Single changes in a nanobody directed at arsenate reductase

The target is arsenate reductase from Flavobacteriales: MVNTVFYIKTCDTSRKIIKDFGLIHGFNLREVKSKQITEGELEELAQMAGSFEALFSRRSRAFTQKNLKGQKLTESQLKALILEEYTFLKRPVVVHNNQIFIGSSSKEKEKLSAALKA

The starting nanobody, numbered sequentially rather than by an antibody scheme, is: QVQLQESGGGLVQAGGSLRLSCAVSGITISRYSMYWYRQAPGKQRELVAIILTNGDTAYADSAKGRFTISRDNTKNTVYLQMDNLKPEDTAVYYCNASNRDSHYWGQGTQVTVSS

Backbone model:
């Protein structure tokens, strides 16, 4: 996968990371609300992340609406849910030289910063 | 008015099979992901099976290899074929239709598996 940022253009957190880390340069900016993530893209991300669970956001309003709280979800179920509902994908997801960085925690931002300098 | 009507439940011996149906009116199911949930007494509702708008399916571990979700868009109906049934499959089974904006539930059908 080429260097890519998966994000939603209305997500302030994602836009701030793109701006702060200068990701407009040298990255494909992949907006997932207007163009749904493909199965191939999601499978590559899951392989880098180690699981679909690592990519799955339980903070989505759809999570509550689908009555998923407390459920033991399989990897195939998590994949299906992300493919159907873009808000189940954690954001942003940054791919740099086949390394994956997920979300906006201070720890993850430190890892991304270090990777960009190398 | 949207209605989801489950049927095909009942009493079956362990090792047996049942086919649940969910007949839908008021919406066109081809535009919705369809779900089967179940709830046993005293337990949380469990997501059993998903069929996406593109026909792809996903299952809970407890259902893999035994249950098959399918849809017939011309009959506006979703099915759950349940094979090799076990007493732990005893539950009320609910059909659900969902897209980004709308979520509809059936009233449920009882499945009882005797040992």
């Amino acid at each position: 996968m080429v260097n890519t940022v998966f994000y939603i253009k209305t997500c302030d957190t994602s836009r701030k990371i793109i701006k702060d880390f200068g990701l407009i340069h040298g990255f494909n900016l992949r907006e997932v609300k207007s163009k749904q993530i493909t199965e191939g893209e999601l499978e590559e991300l899951a392989q880098m992340a180690g699981s679909f669970e690592a990519l799955f956001s339980r903070r989505s309003r759809a999570f509550t609406q689908k009555n998923l709280k407390g459920q033991k979800l399989t990897e195939s179920q998590l994949k299906a849910l992300i493919l159907e509902e873009y808000t189940f994908l954690k954001r942003p997801v940054v791919v740099h030289n086949n390394q994956i960085f997920i979300g906006s925690s201070s720890k993850e931002k430190e890892k991304l910063s270090a990777a960009l300098k190398a | 008015q949207v209605q989801l009507q489950e049927s095909g439940g009942g009493l079956v011996q362990a090792g047996g099979s049942l086919r649940l149906s969910c007949a839908v009116s008021g919406i066109t199911i081809s535009r919705y992901s369809m779900y089967w949930y179940r709830q046993a007494p005293g337990k949380q509702r469990e997501l059993v099976a998903i069929i996406l708008t593109n026909g792809d399916t996903a299952y809970a571990d407890s259902a893999k290899g035994r249950f098959t979700i399918s849809r017939d868009n011309t009959k506006n109906t979703v099915y759950l074929q349940m094979d090799n049934l076990k007493p732990e499959d005893t539950a009320v089974y609910y059909c659900n239709a969902s897209n980004r904006d709308s979520h509809y539930w059936g009233q449920g059908t009882q499945v009882t598996v005797s040992s």

All structures and binding effects described here are computed predictions, and none is a measurement.

Once p.Ser98Arg is in the binder's CDR3, predicted affinity falls far below that of the starting design, which remains the reference (the best design so far). Ser98 only grazes target Lys66, and the arginine variant cannot be placed reliably. A long, positive side chain beside a lysine may bring both crowding and repulsion.

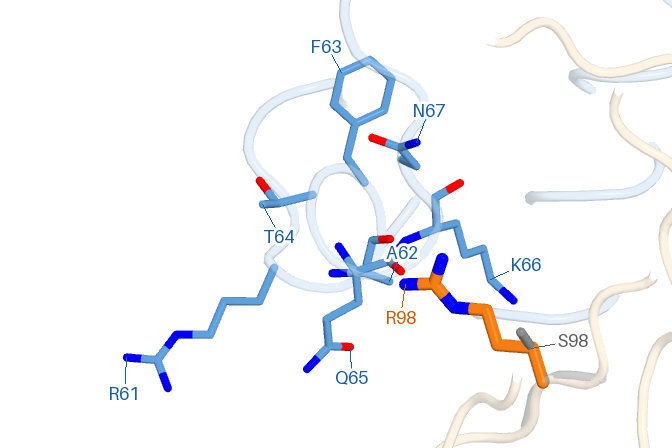
The p.Ser98Arg variant is overlaid on the earlier pose near target Gln65, Lys66 and Asn67, with the old side chain gray, the new one orange and target residues blue. The close-ups each come from a single predicted structure, whose polar contacts are dashed; the text follows the consensus of the predictions, so the two can differ.

Benchmarked against the reference, p.Ile50Phe in CDR2 ranks lower for predicted binding and is discarded. Ile50 rests against target Gln77 and Leu81, whereas the variant has no dependable pose. Both side chains are hydrophobic, so the difficulty is probably the size and shape of the ring.

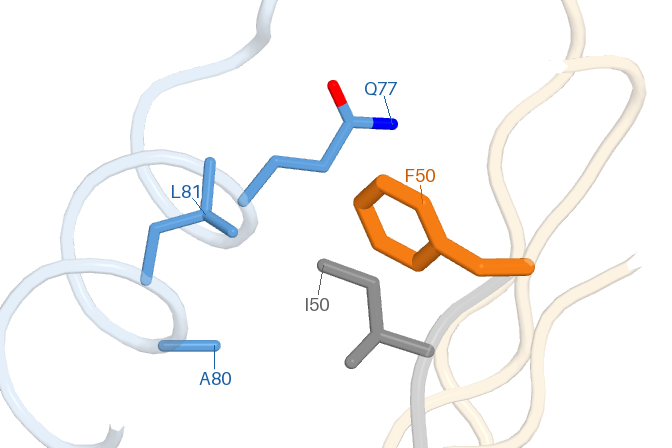
The p.Ile50Phe change is shown with target Gln77, Ala80 and Leu81.

The modelled binding of p.Leu52His, also in CDR2, falls far short of the reference. Leu52 lies against target Ala80, and with histidine the arrangement of the complex becomes uncertain. An alanine methyl group offers a polar ring no hydrogen-bond partner, which may explain why leucine is preferred.

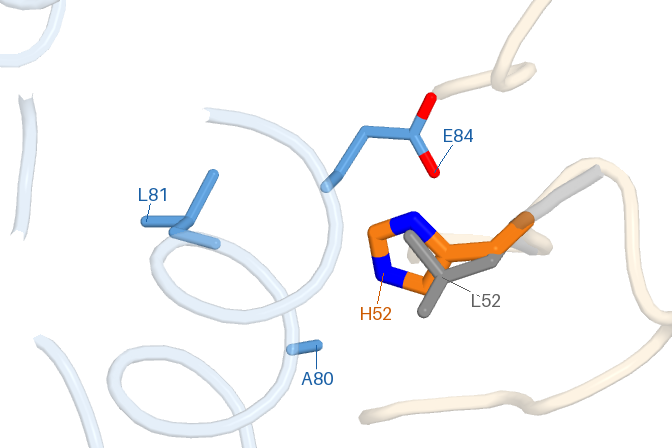
The p.Leu52His variant is overlaid on the earlier pose beside target Ala80, Leu81 and Glu84.

The next step, p.Arg100Gly in CDR3, registers a drop in predicted affinity. Arg100 leans on target Tyr86, while the glycine variant yields no trustworthy pose. Removing the side chain presumably forfeits this contact and may loosen the loop, so arginine stays.

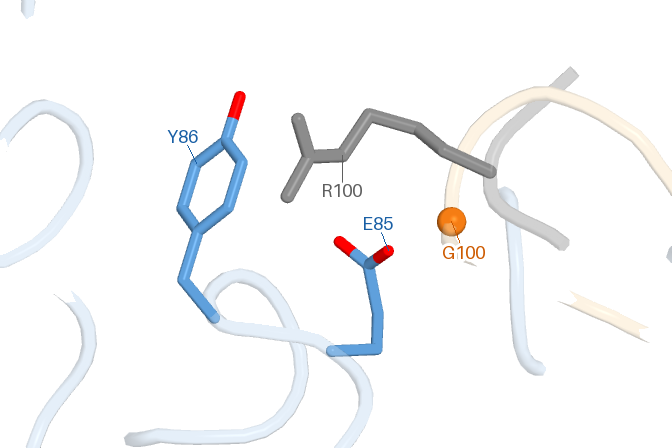
The p.Arg100Gly change is shown with target Glu85 and Tyr86.

After p.Ala58Gln in CDR2, computed affinity is much lower. Ala58 sits against target Ser76 and Gln77, and the variant finds no convincing placement. The binder probably approaches this helix too closely to admit a long side chain.

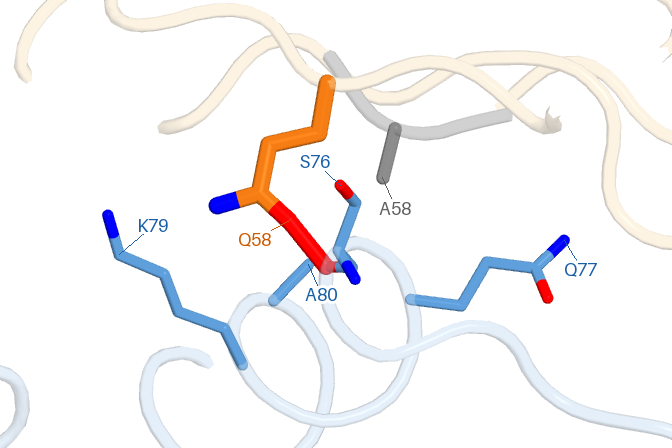
The p.Ala58Gln change is shown with target Ser76, Gln77, Lys79 and Ala80.

With p.His103Phe in CDR3, the binder is predicted to bind more tightly, and this variant becomes the reference. His103 touches and hydrogen-bonds to target Gln65; phenylalanine gives up the bond but lies against both Gln65 and Lys66. The histidine's bond is evidently dispensable, and contact with the lysine's hydrocarbon stem may be one way to replace it.

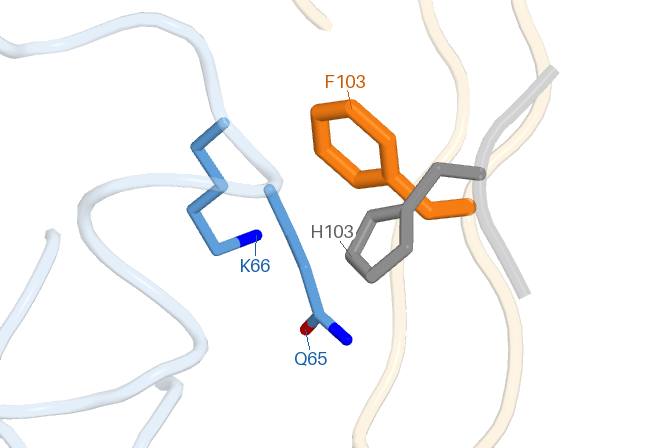
The p.His103Phe change is shown with target Gln65 and Lys66.

Introducing p.Asn99Arg in CDR3 leaves predicted affinity about the same, and the reference stands. Like asparagine, arginine only brushes target Glu84, forming no salt bridge despite the opposite charges. Elsewhere, binder Phe103 loses its contact with target Lys66 at no apparent net cost.

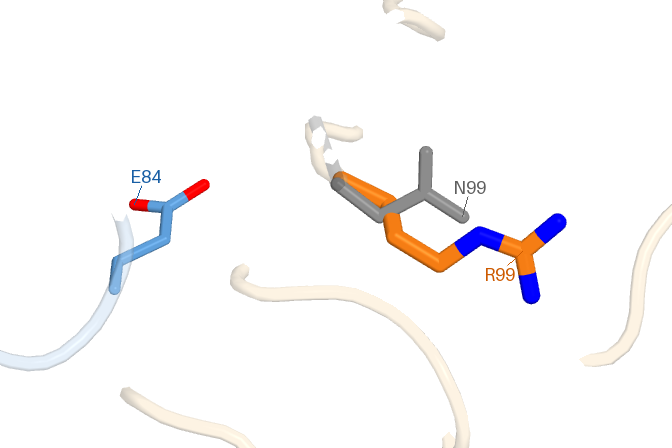
The p.Asn99Arg change is shown with target Glu84.

Set against the reference, p.Ser98Thr ranks far lower for predicted binding. In the current reference, binder Ser98 hydrogen-bonds to target Lys66, whereas threonine makes only marginal contact with Lys66 and Glu84. Its extra methyl group may keep the hydroxyl from lining up. Together with the arginine result, this suggests little tolerance for added bulk.

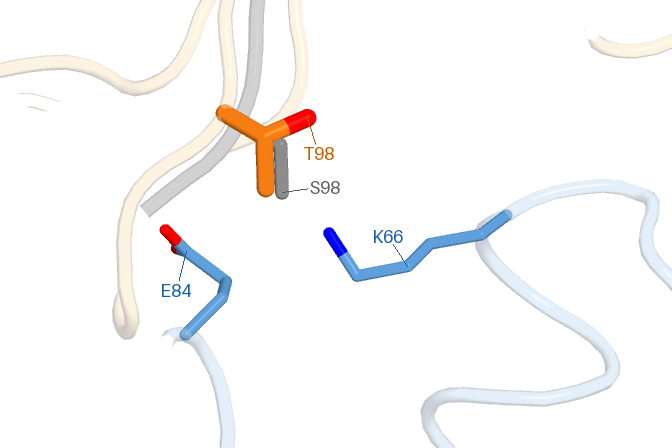
The p.Ser98Thr change is shown with target Lys66 and Glu84.

In modelled binding, p.Ser33Ala in CDR1 outperforms the reference and replaces it. Ser33 hydrogen-bonds to target Glu84 in the starting design, but by this step merely rests against it, as alanine also does. A methyl group may keep that fit without burying an unpaired hydroxyl. In the framework, binder Glu46 gains contact with target Gln71 while binder Arg45 loses its backbone hydrogen bond to it, so the cause may not be purely local.

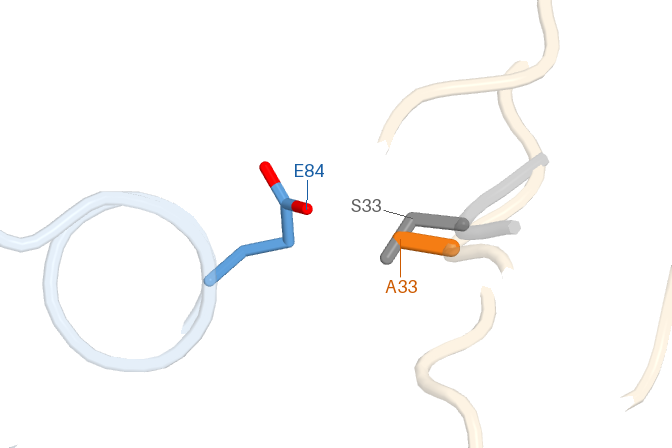
The p.Ser33Ala change is shown with target Glu84.

For p.Asp101Gly in CDR3, the affinity prediction moves down, and aspartate is retained. Neither residue makes lasting contact with the target, so the contacts do not explain the loss. Glycine may make the loop more flexible.

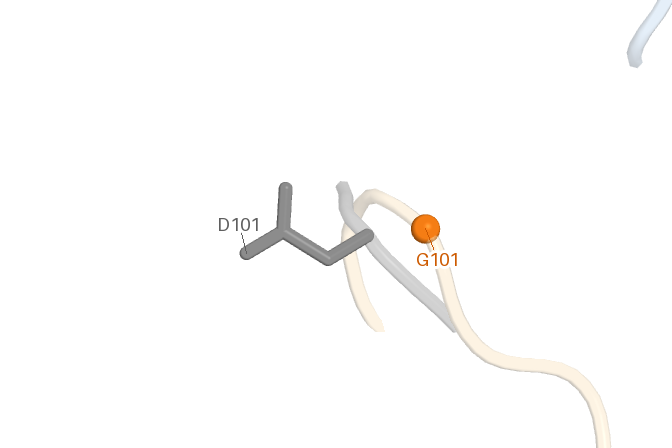
The p.Asp101Gly change is shown with no target residue near enough to draw.

After p.Asn99Arg, now tried on the reference carrying Ala33, predicted affinity is essentially the same. Both side chains again only skim target Glu84, and this time binder Ile50 loses contact with target Gln77. A nearby opposite charge seems to offer little without close pairing, and Asn99 stays.

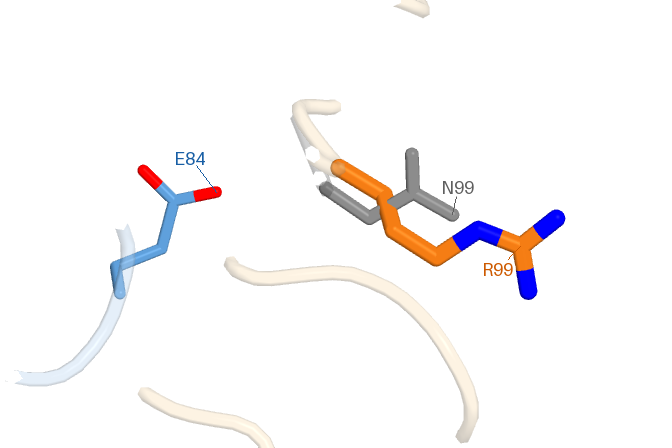
The p.Asn99Arg change is shown on the Ala33 background with target Glu84.

With p.Phe103Tyr, the binder is expected to bind much as before, and phenylalanine is kept. Both rings lie against target Gln65 and Lys66. The added hydroxyl appears to be accommodated without finding a partner on the target.

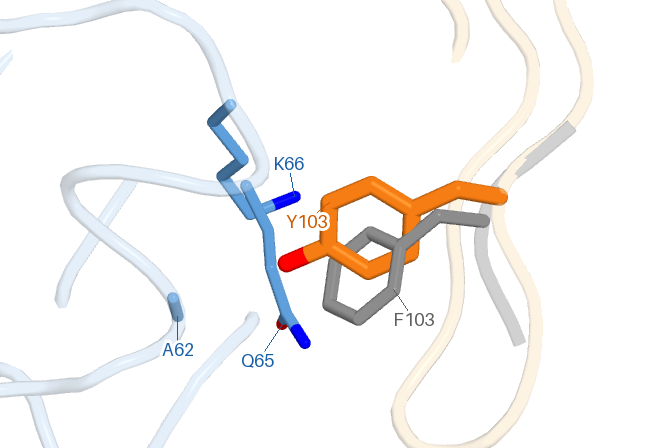
The p.Phe103Tyr change is shown with target Ala62, Gln65 and Lys66.

Once p.Ala58Pro is in place, predicted affinity is far lower. The reference holds Ala58 against target Ser76 and Gln77, but the proline variant has no reliable pose. Proline adds bulk, removes a backbone hydrogen-bond donor and may distort the strand. As with glutamine, the result suggests a close fit that suits alanine.

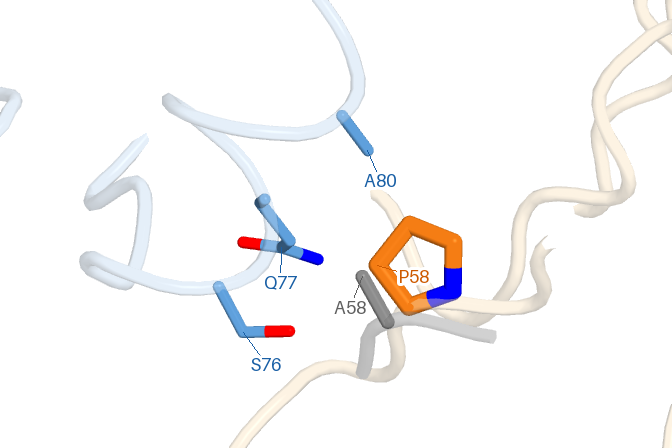
The p.Ala58Pro change is shown with target Ser76, Gln77 and Ala80.

Compared with the reference, p.Ala33Gly ranks far lower for computed binding and is dropped. Glycine exchanges alanine's packing on target Glu84 for a backbone hydrogen bond to it. Binder Arg45 regains its backbone bond to target Gln71, and binder Glu46 loses contact with that residue. The new bonds apparently cannot make up for the methyl group, which may both fill space and steady the backbone.

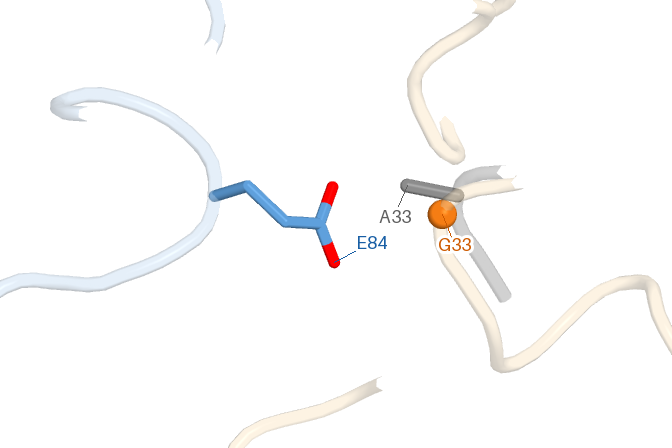
The p.Ala33Gly change is shown with target Glu84.

The predicted binding of p.Arg100Met trails the reference, which is unchanged. Here binder Arg100 hydrogen-bonds to target Gln36, whereas methionine rests on target Tyr86. Since glycine also loses ground, the position seems to benefit from arginine's combination of reach and a charged, hydrogen-bonding tip.

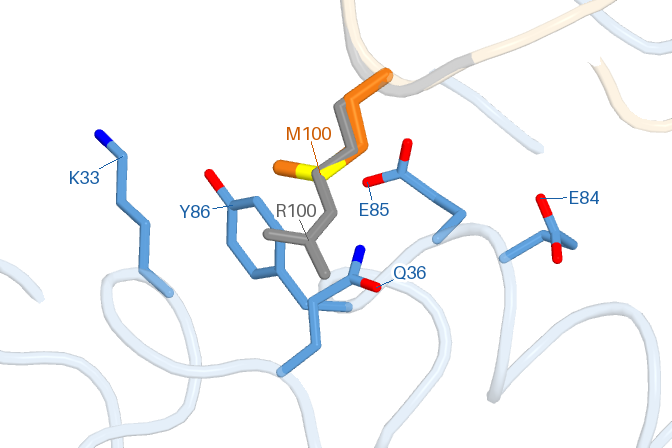
The p.Arg100Met change is shown with target Lys33, Gln36, Glu84, Glu85 and Tyr86.

The change p.Asp56Leu in CDR2 registers a rise in predicted affinity and is carried into the reference. Asp56 places a negative charge close to target Glu39, while leucine nestles against Glu39 and Ala80. Relief of repulsion and added nonpolar contact plausibly both contribute, although this step cannot separate them.

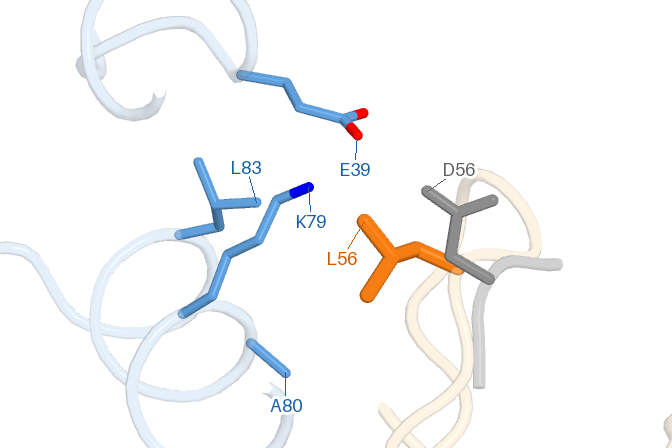
The p.Asp56Leu change is shown with target Glu39, Lys79, Ala80 and Leu83.

After p.Phe103Gln, computed affinity is about the same, and the reference keeps phenylalanine. Glutamine trades packing on target Gln65 and Lys66 for a hydrogen bond to the Gln65 backbone. An aromatic ring therefore seems unnecessary, and the contacts do not make clear why histidine, which can also pack and hydrogen-bond, fares less well.

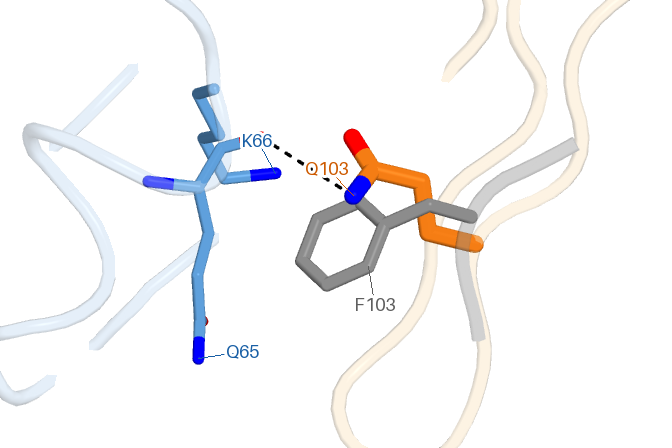
The p.Phe103Gln change is shown with target Gln65 and Lys66.

The best design overall combines p.Ser33Ala, p.Asp56Leu and p.His103Phe, is predicted to bind far better than the starting nanobody, and has a confidently modelled interface. Its sequence is: QVQLQESGGGLVQAGGSLRLSCAVSGITISRYAMYWYRQAPGKQRELVAIILTNGLTAYADSAKGRFTISRDNTKNTVYLQMDNLKPEDTAVYYCNASNRDSFYWGQGTQVTVSS

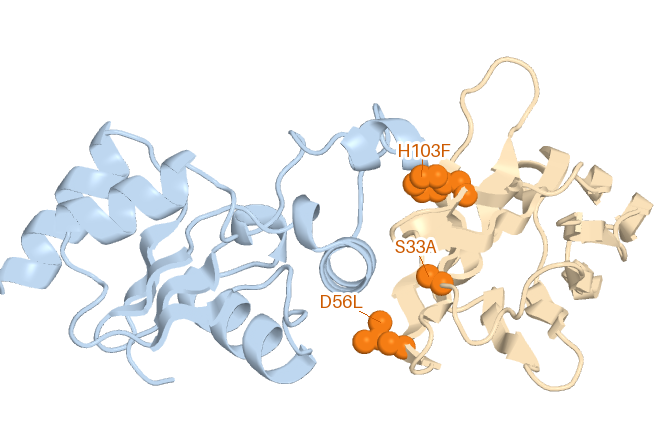
The final complex is shown with the target pale blue, the binder pale orange and the side chains that differ from the start as orange spheres.

Along the target helix from Ser76 to Glu84, the predictions favor closely fitting aliphatic side chains on the binder: Ile50 against Gln77, Ala80 and Leu81, Leu52 against Ala80, Leu83 and Glu84, and Leu56 against Ala80 and nearby Glu39. Alanine is preferred at binder positions 33 and 58. Around target Gln65 and Lys66, they favor a small serine at binder position 98 and accept phenylalanine, tyrosine or glutamine at 103. Arginine is preferred at 100, near target Tyr86, while arginine at 99 adds nothing.

Other modelled contacts remain untested. Binder Tyr35 hydrogen-bonds to target Lys66 and Glu84, and binder Tyr37 to the Lys66 backbone. Binder Gln44, Glu46, Leu47, Tyr59, Asp61 and Trp105 engage the target loop from Asn67 to Thr74.

The predictions disfavor extra bulk at binder positions 50, 58 and 98, a polar ring at 52, a negative charge at 56 facing target Glu39, and glycine at 33, 100 or 101.